Mutations in a nanobody directed at the PNKP phosphatase domain

The target is a polynucleotide kinase PNKP phosphatase domain-containing protein.

Target sequence: MIKIKPTAHIYDVDGTLANVDPYLHYVRGSNRDYDAFHEASIDALPNVEVLEMLNNSVSDGHSILVVTSRKEKYRGLTSMWLAKNNIRSHGLFMRADDDNRPDYEVKKDILDKITKLWSVTHAVDDNPNVIKLWEDHSISTTKIGTWDGNKN

Starting nanobody, numbered sequentially rather than by an antibody scheme: QVQLVESGGGLVQAGASLRLSCAASGSIPDDKSIFMGWYRQAPGKQRELVAAIFVLRPFTNYADSVKGRFTISRDRAKNMVYLQMNSLKPEDTAVYYCNFFDQLPFGIPQSWGQGTQVTVSS

Nothing here is measured in a laboratory; every structure and every effect on binding is a computed prediction.

The first step puts tyrosine in place of the binder's Phe59, glutamate in place of Asn61, glycine in place of Phe101 and tyrosine in place of Gly107. With these mutations, the binder is expected to bind much less tightly. No reliable complex emerges, so the cause is unresolved. The original residues all engage the target, including Phe59 against its Glu39, Ile42, Leu77 and Met80, and Asn61 through a hydrogen bond to its Lys84.

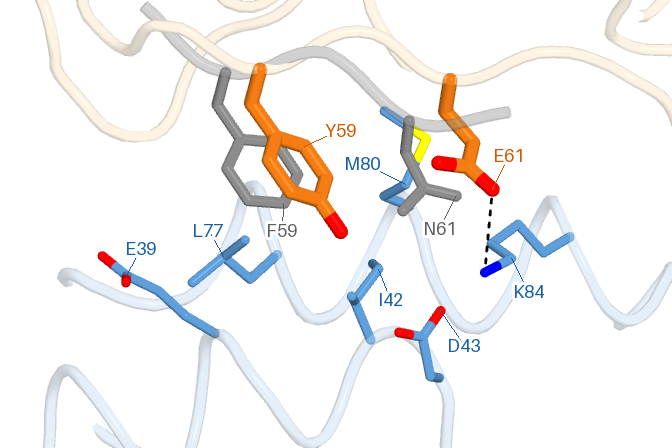
Glutamate at 61 and tyrosine at 59 near target Glu39, Ile42, Met80 and Lys84, with old side chains gray, new ones orange and target residues blue. Each close-up shows one of several predicted models, with close polar atoms joined by dashes; the description keeps to bonds found in a majority of the models.

Arginine in place of Lys32, methionine in place of Phe35, glutamate in place of Leu104 and threonine in place of Gly107 are evaluated together, and the prediction is strongly unfavorable. This variant also lacks a dependable pose. Removing the ring of Phe35, which rests on target Ser79 and Met80, is one possible cause.

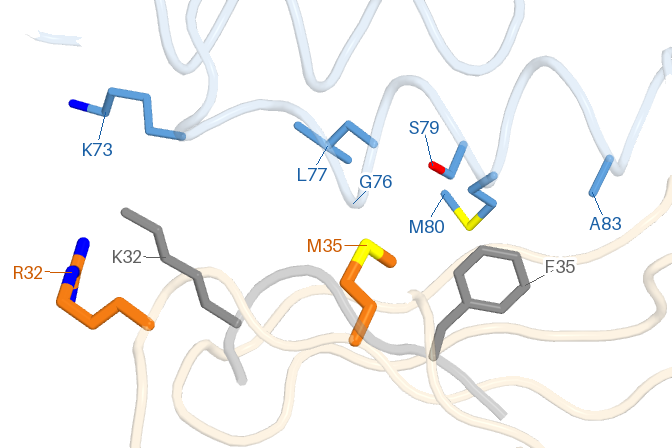
Methionine at 35 and arginine at 32 near target Lys73, Ser79 and Met80.

Given methionine in place of Ser33 in CDR1, the binder is predicted to engage the target far less readily. Both residues lie against target Arg75, so the contacts do not explain the loss. The position may have room only for a small side chain.

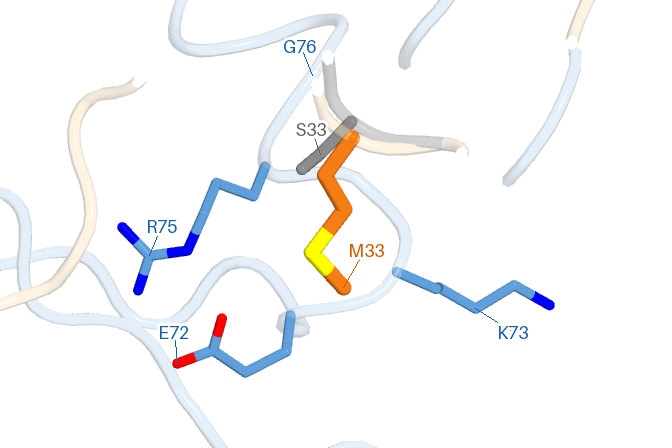
Methionine at 33 near target Lys73, Arg75 and Gly76.

Introduced into the incumbent, still the starting design, glutamine in place of Ser33 and glutamine in place of Pro105 produce a large predicted loss in binding. Originally these positions meet target Arg75 and Phe93, respectively; the variant cannot be placed with confidence. The result fits crowding at 33, although either mutation could be responsible.

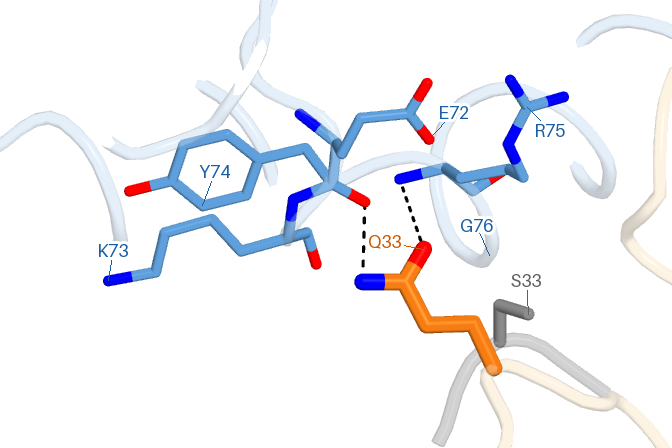
Glutamine at 33 near target Glu72, Lys73 and Arg75.

With glycine in place of Leu104 and glutamate in place of Pro105, both in CDR3, the binder is expected to bind more tightly. Leu104 only grazes the target, whereas Gly104 forms a backbone hydrogen bond to target Arg75. Glu105 keeps the contact with target Phe93, adds a salt bridge to Lys113 and pairs its backbone with that of Leu92, plausibly using the amide hydrogen that proline lacks. These gains seem to outweigh its closeness to the like-charged target Glu72. Elsewhere, binder Lys67 gains a salt bridge to target Asp43, and binder Gln103 loses a hydrogen bond to target Ser89. This variant becomes the incumbent.

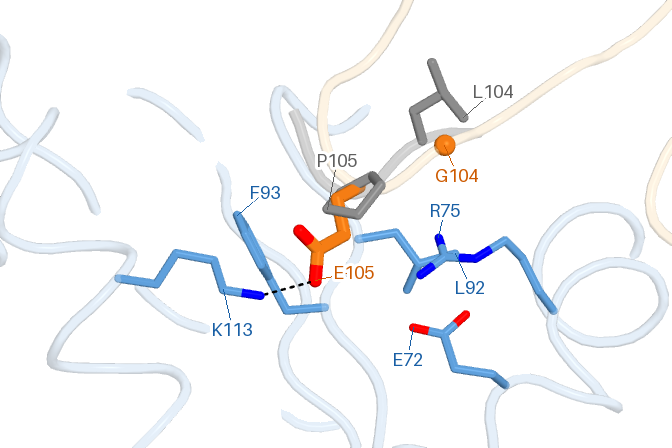
Glutamate at 105 and glycine at 104 near target Arg75, Leu92, Phe93 and Lys113.

Valine in place of Ala52, tryptophan in place of Phe54, tyrosine in place of Phe59 and aspartate in place of Gly104 are assessed next, and the computed verdict is strongly unfavorable. No trustworthy pose is found. Each side chain grows, and the three in CDR2 may overfill the surface around target Leu77 and Met80.

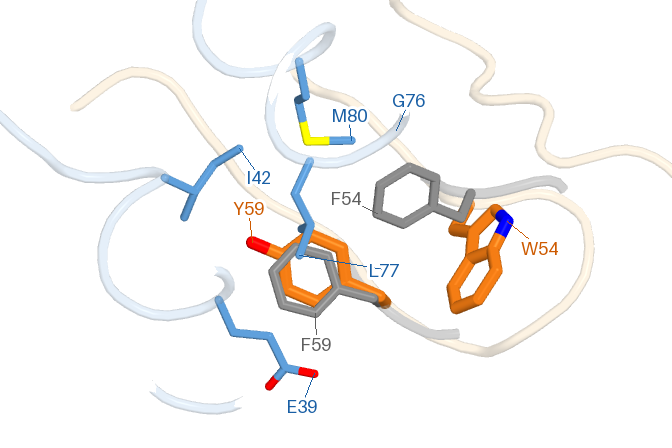
Tyrosine at 59 and tryptophan at 54, laid onto the earlier design's pose, near target Ile42, Leu77 and Met80.

Carrying leucine in place of Phe54 and histidine in place of Phe101, the binder is predicted to engage the target more readily. Leu54 covers the same target residues as phenylalanine, Gly76, Leu77 and Met80, while His101 largely withdraws from Ser79 and Ala83. Binder Ser33 gains hydrogen bonds to the target backbone at Lys73, Arg75 and Gly76, suggesting that less bulk nearby lets CDR1 settle closer. Both mutations are kept, with their individual shares unknown.

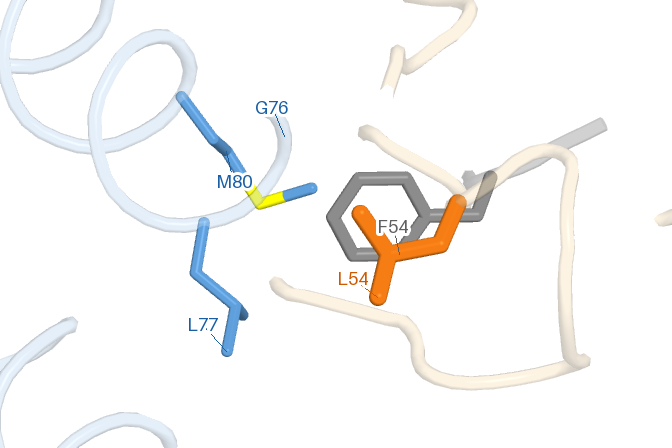
Leucine at 54 near target Gly76, Leu77 and Met80.

Introduced into the incumbent, asparagine in place of Lys32 produces a predicted gain in binding. The lysine has no lasting contact, whereas Asn32 lies against target Lys73 and takes over a backbone hydrogen bond to Gly76 from binder Ser33, which loses all its newly gained bonds. Binder Gln103 also reaches target Ser79. A short, neutral side chain probably suits the neighborhood of the target's positive Lys73 and Arg75. Asn32 is carried forward.

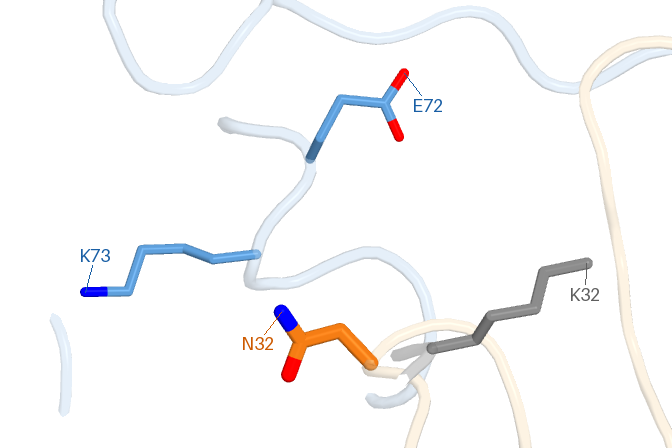
Asparagine at 32 near target Glu72 and Lys73.

With leucine in place of Met36 and proline in place of Thr60, the binder is expected to bind about as tightly. Neither position holds a contact with the target before or after, which fits the neutral result. The incumbent stands.

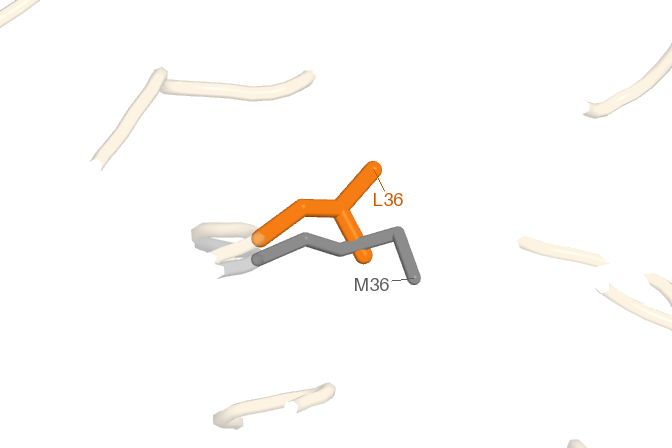
Leucine at 36, with no target residue close enough to be drawn.

Tyrosine in place of Phe35, tryptophan in place of Asn61, serine in place of Glu105 and proline in place of Ile108 are evaluated as a set, and the prediction is strongly unfavorable. Tyr35 preserves the old packing, but Trp61 loses the hydrogen bond to target Lys84. Ser105 gives up the target's Leu92, Phe93 and Lys113, and binder Gln103 loses its bond to target Arg75. A loosened CDR3 is a likely contributor.

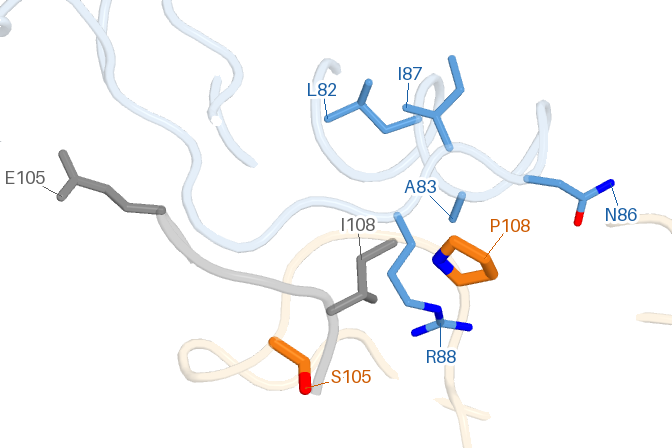
Serine at 105 and proline at 108, with the old binder laid onto the new pose, near target Asn86, Ile87 and Arg88.

Bearing tryptophan in place of Phe59, the binder is predicted to engage the target less readily. The larger ring still meets target Glu39 and Leu77 but no longer Ile42, and binder Asn61 loses its hydrogen bond to target Asp43. Phenylalanine appears to fit better between these target helices.

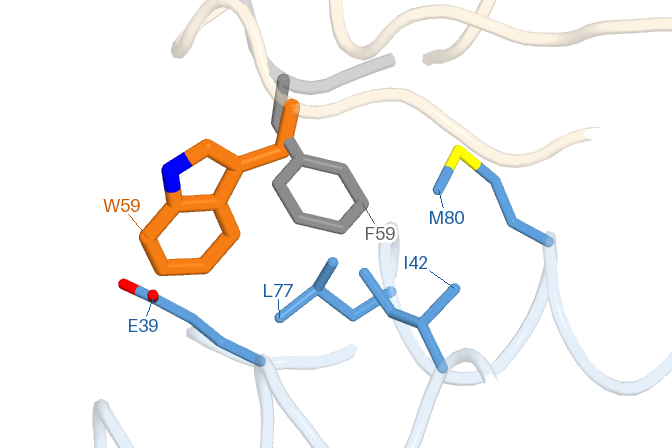
Tryptophan at 59 near target Glu39, Ile42 and Leu77.

Introduced into the incumbent, leucine in place of Phe35, tyrosine in place of Phe59, phenylalanine in place of Gly107 and valine in place of Ile108 produce a predicted loss in binding. Tyr59 hydrogen-bonds to target Glu39 but, like tryptophan, leaves Ile42, and the salt bridge from binder Arg57 to Glu39 disappears. Leu35 no longer reaches target Ser79. New packing of Phe107 against target Arg88 and His90 apparently does not compensate.

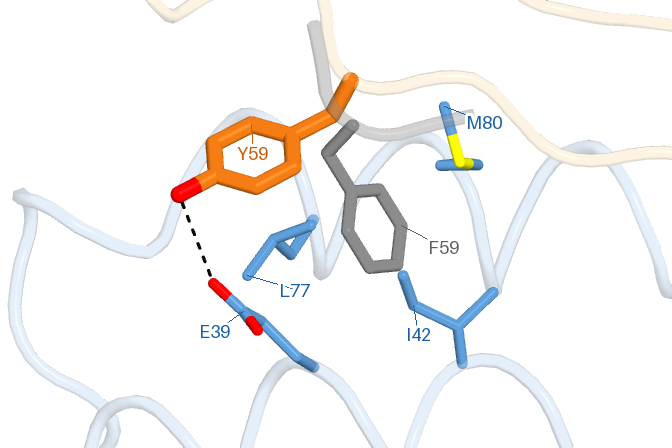
Tyrosine at 59 near target Glu39, Ile42 and Leu77.

With tyrosine in place of Phe35 and asparagine in place of Gly104, the binder is expected to bind much less tightly. Tyr35 still rests on target Ser79 and Met80, but Asn104 lacks glycine's backbone bond to Arg75. Binder Asn61 and Gly107 also lose their hydrogen bonds to the target. The loop may need glycine's flexibility, though the added hydroxyl at 35 cannot be ruled out.

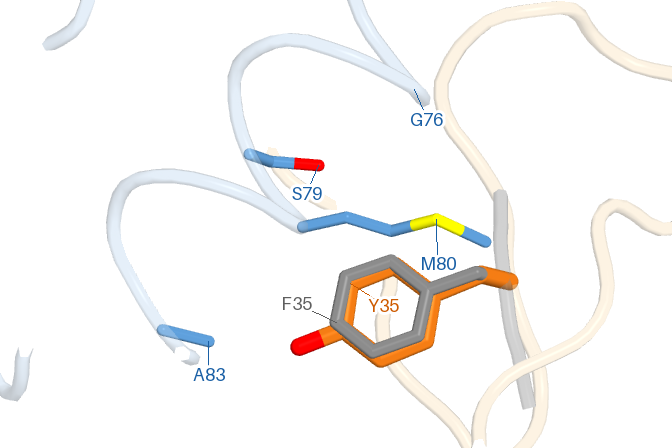
Tyrosine at 35 near target Ser79, Met80 and Ala83.

Valine in place of Leu54 and alanine in place of Gly107 are evaluated together, and the computed effect is strongly unfavorable. Ala107 retains the backbone bond to target His90. Val54 touches only target Leu77, losing Gly76 and Met80, and binder Asn32 leaves target Lys73. Valine is probably too short for this patch, although it is not tested alone.

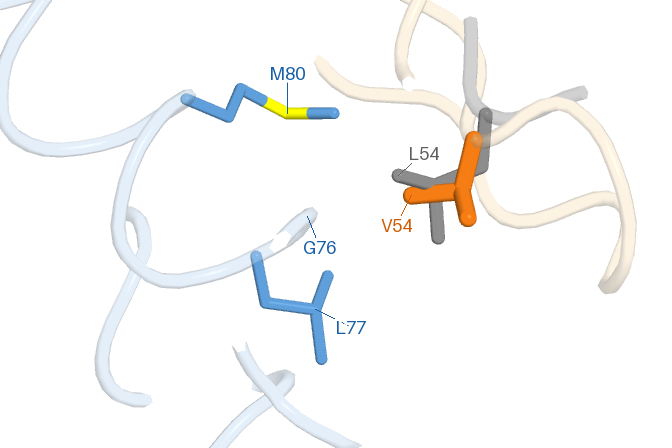
Valine at 54 near target Gly76, Leu77 and Met80.

Given threonine in place of Gly107, the binder is predicted to engage the target much as before. Thr107 keeps the backbone bond to target His90, leans on that residue and adds hydrogen bonds to the backbone of Ser89 and Gly91. These may merely replace bonds to water. The incumbent is unchanged.

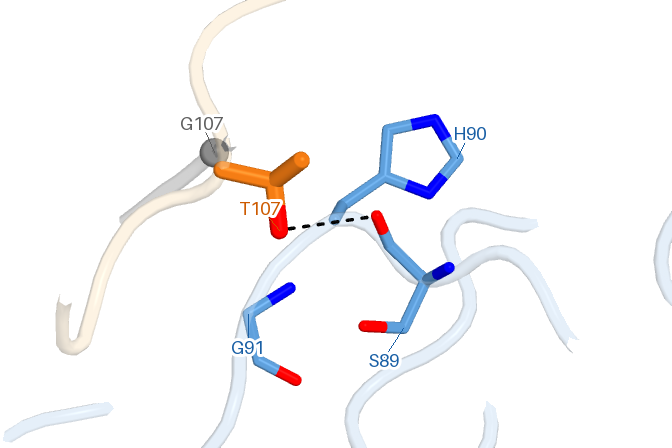
Threonine at 107 near target Ser89, His90 and Gly91.

Introduced into the incumbent, leucine in place of Phe35 and aspartate in place of Glu105 produce a large predicted loss in binding. Asp105 keeps glutamate's contacts and adds a salt bridge to target Arg75. Leu35, however, again loses target Ser79, and the bonds from binder Asn61 and Lys67 to target Asp43 and Lys84 vanish. Either shorter side chain might shift the binder enough to open that edge of the interface.

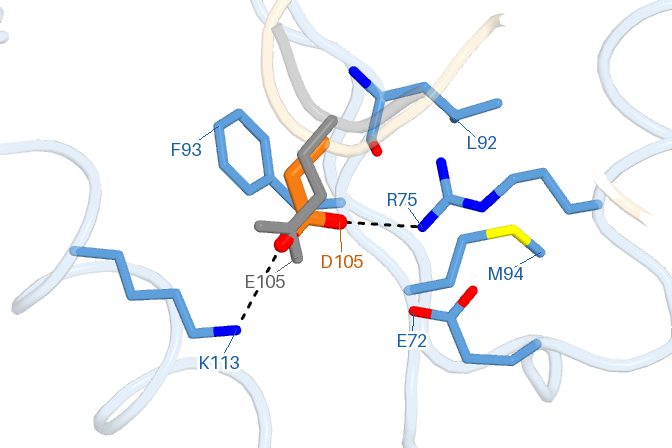
Aspartate at 105 near target Glu72, Arg75, Phe93 and Lys113.

With proline in place of Glu105 and aspartate in place of Phe106, the binder is expected to bind far less tightly. Proline forfeits the backbone bond to target Leu92 and the salt bridge to Lys113. Asp106 abandons the largely hydrophobic surface of target Phe93, Leu117 and Trp118, and binder Gln103 loses contacts too. Since proline is compatible with the starting pose, the charge at 106 is the stronger suspect.

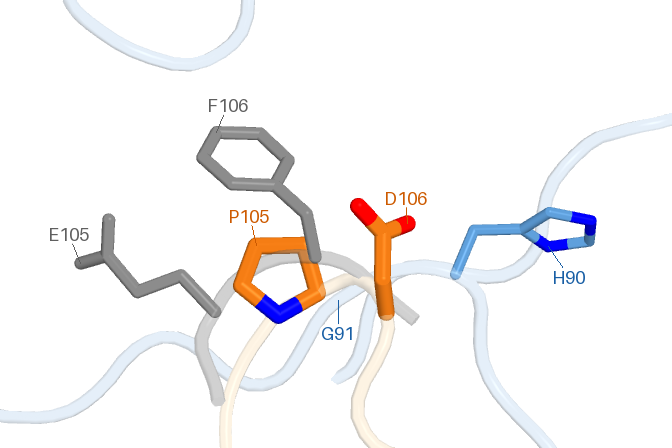
Proline at 105 and aspartate at 106, with the old binder laid onto the new pose, near target His90 and Gly91.

Valine in place of Ile34, leucine in place of Met36, threonine in place of Gly107 and isoleucine in place of Pro109 are evaluated jointly, and the prediction is favorable. None of the new residues contacts the target steadily, and position 107 loses its bond to His90. Instead, binder Asn32 gains a hydrogen bond to the backbone of target Glu72, and binder Gln103 regains one to target Ser89. The benefit seems indirect, perhaps through loop shape, and cannot be assigned to one mutation. All four are kept.

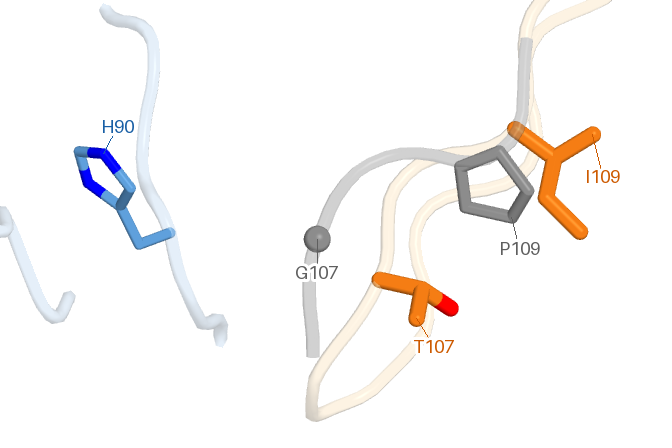
Threonine at 107 and isoleucine at 109 near target His90.

This last incumbent is the best design overall, with a confidently modelled interface and far better predicted binding than the start. It carries Asn32, Val34, Leu36, Leu54, His101, Gly104, Glu105, Thr107 and Ile109.

Final nanobody: QVQLVESGGGLVQAGASLRLSCAASGSIPDDNSVFLGWYRQAPGKQRELVAAILVLRPFTNYADSVKGRFTISRDRAKNMVYLQMNSLKPEDTAVYYCNFHDQGEFTIIQSWGQGTQVTVSS

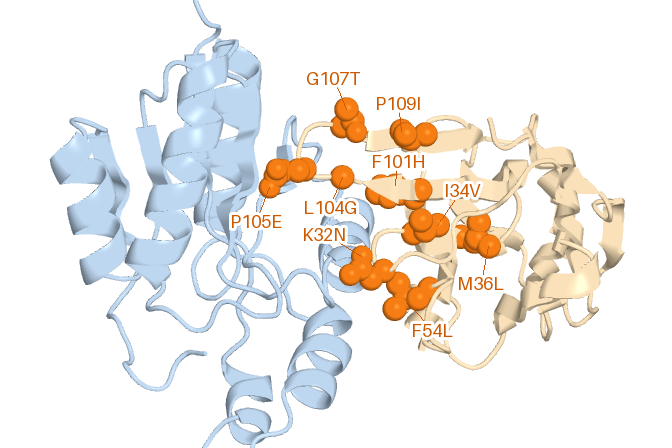
The final complex, with the target pale blue, the binder pale orange and side chains that differ from the start as orange spheres.

The predictions favor closely fitted hydrophobic residues over the target helix bearing Gly76, Leu77, Ser79 and Met80: phenylalanine at binder positions 35 and 59, alanine at 52 and leucine at 54. Around this core, the favored designs keep polar partners, with binder Arg57 facing target Glu39, Asn61 facing Asp43 and Lys84, and Lys67 facing Asp43. Near target Lys73 and Arg75, the preference is for short, neutral side chains, asparagine at 32 and serine at 33. In CDR3, it is for Gln103 and Gly104 bonding to target Arg75, Glu105 pairing with target Leu92 and Lys113, and Phe106 covering target Phe93, Leu117 and Trp118.

The clearest predicted liabilities, each tested alone, are methionine at 33 and tryptophan at 59. Replacing Phe35 or Gly104, shortening Leu54 or Glu105, and putting tyrosine at 59 or a charge at 106 also look unfavorable, though only on the evidence of combined mutations.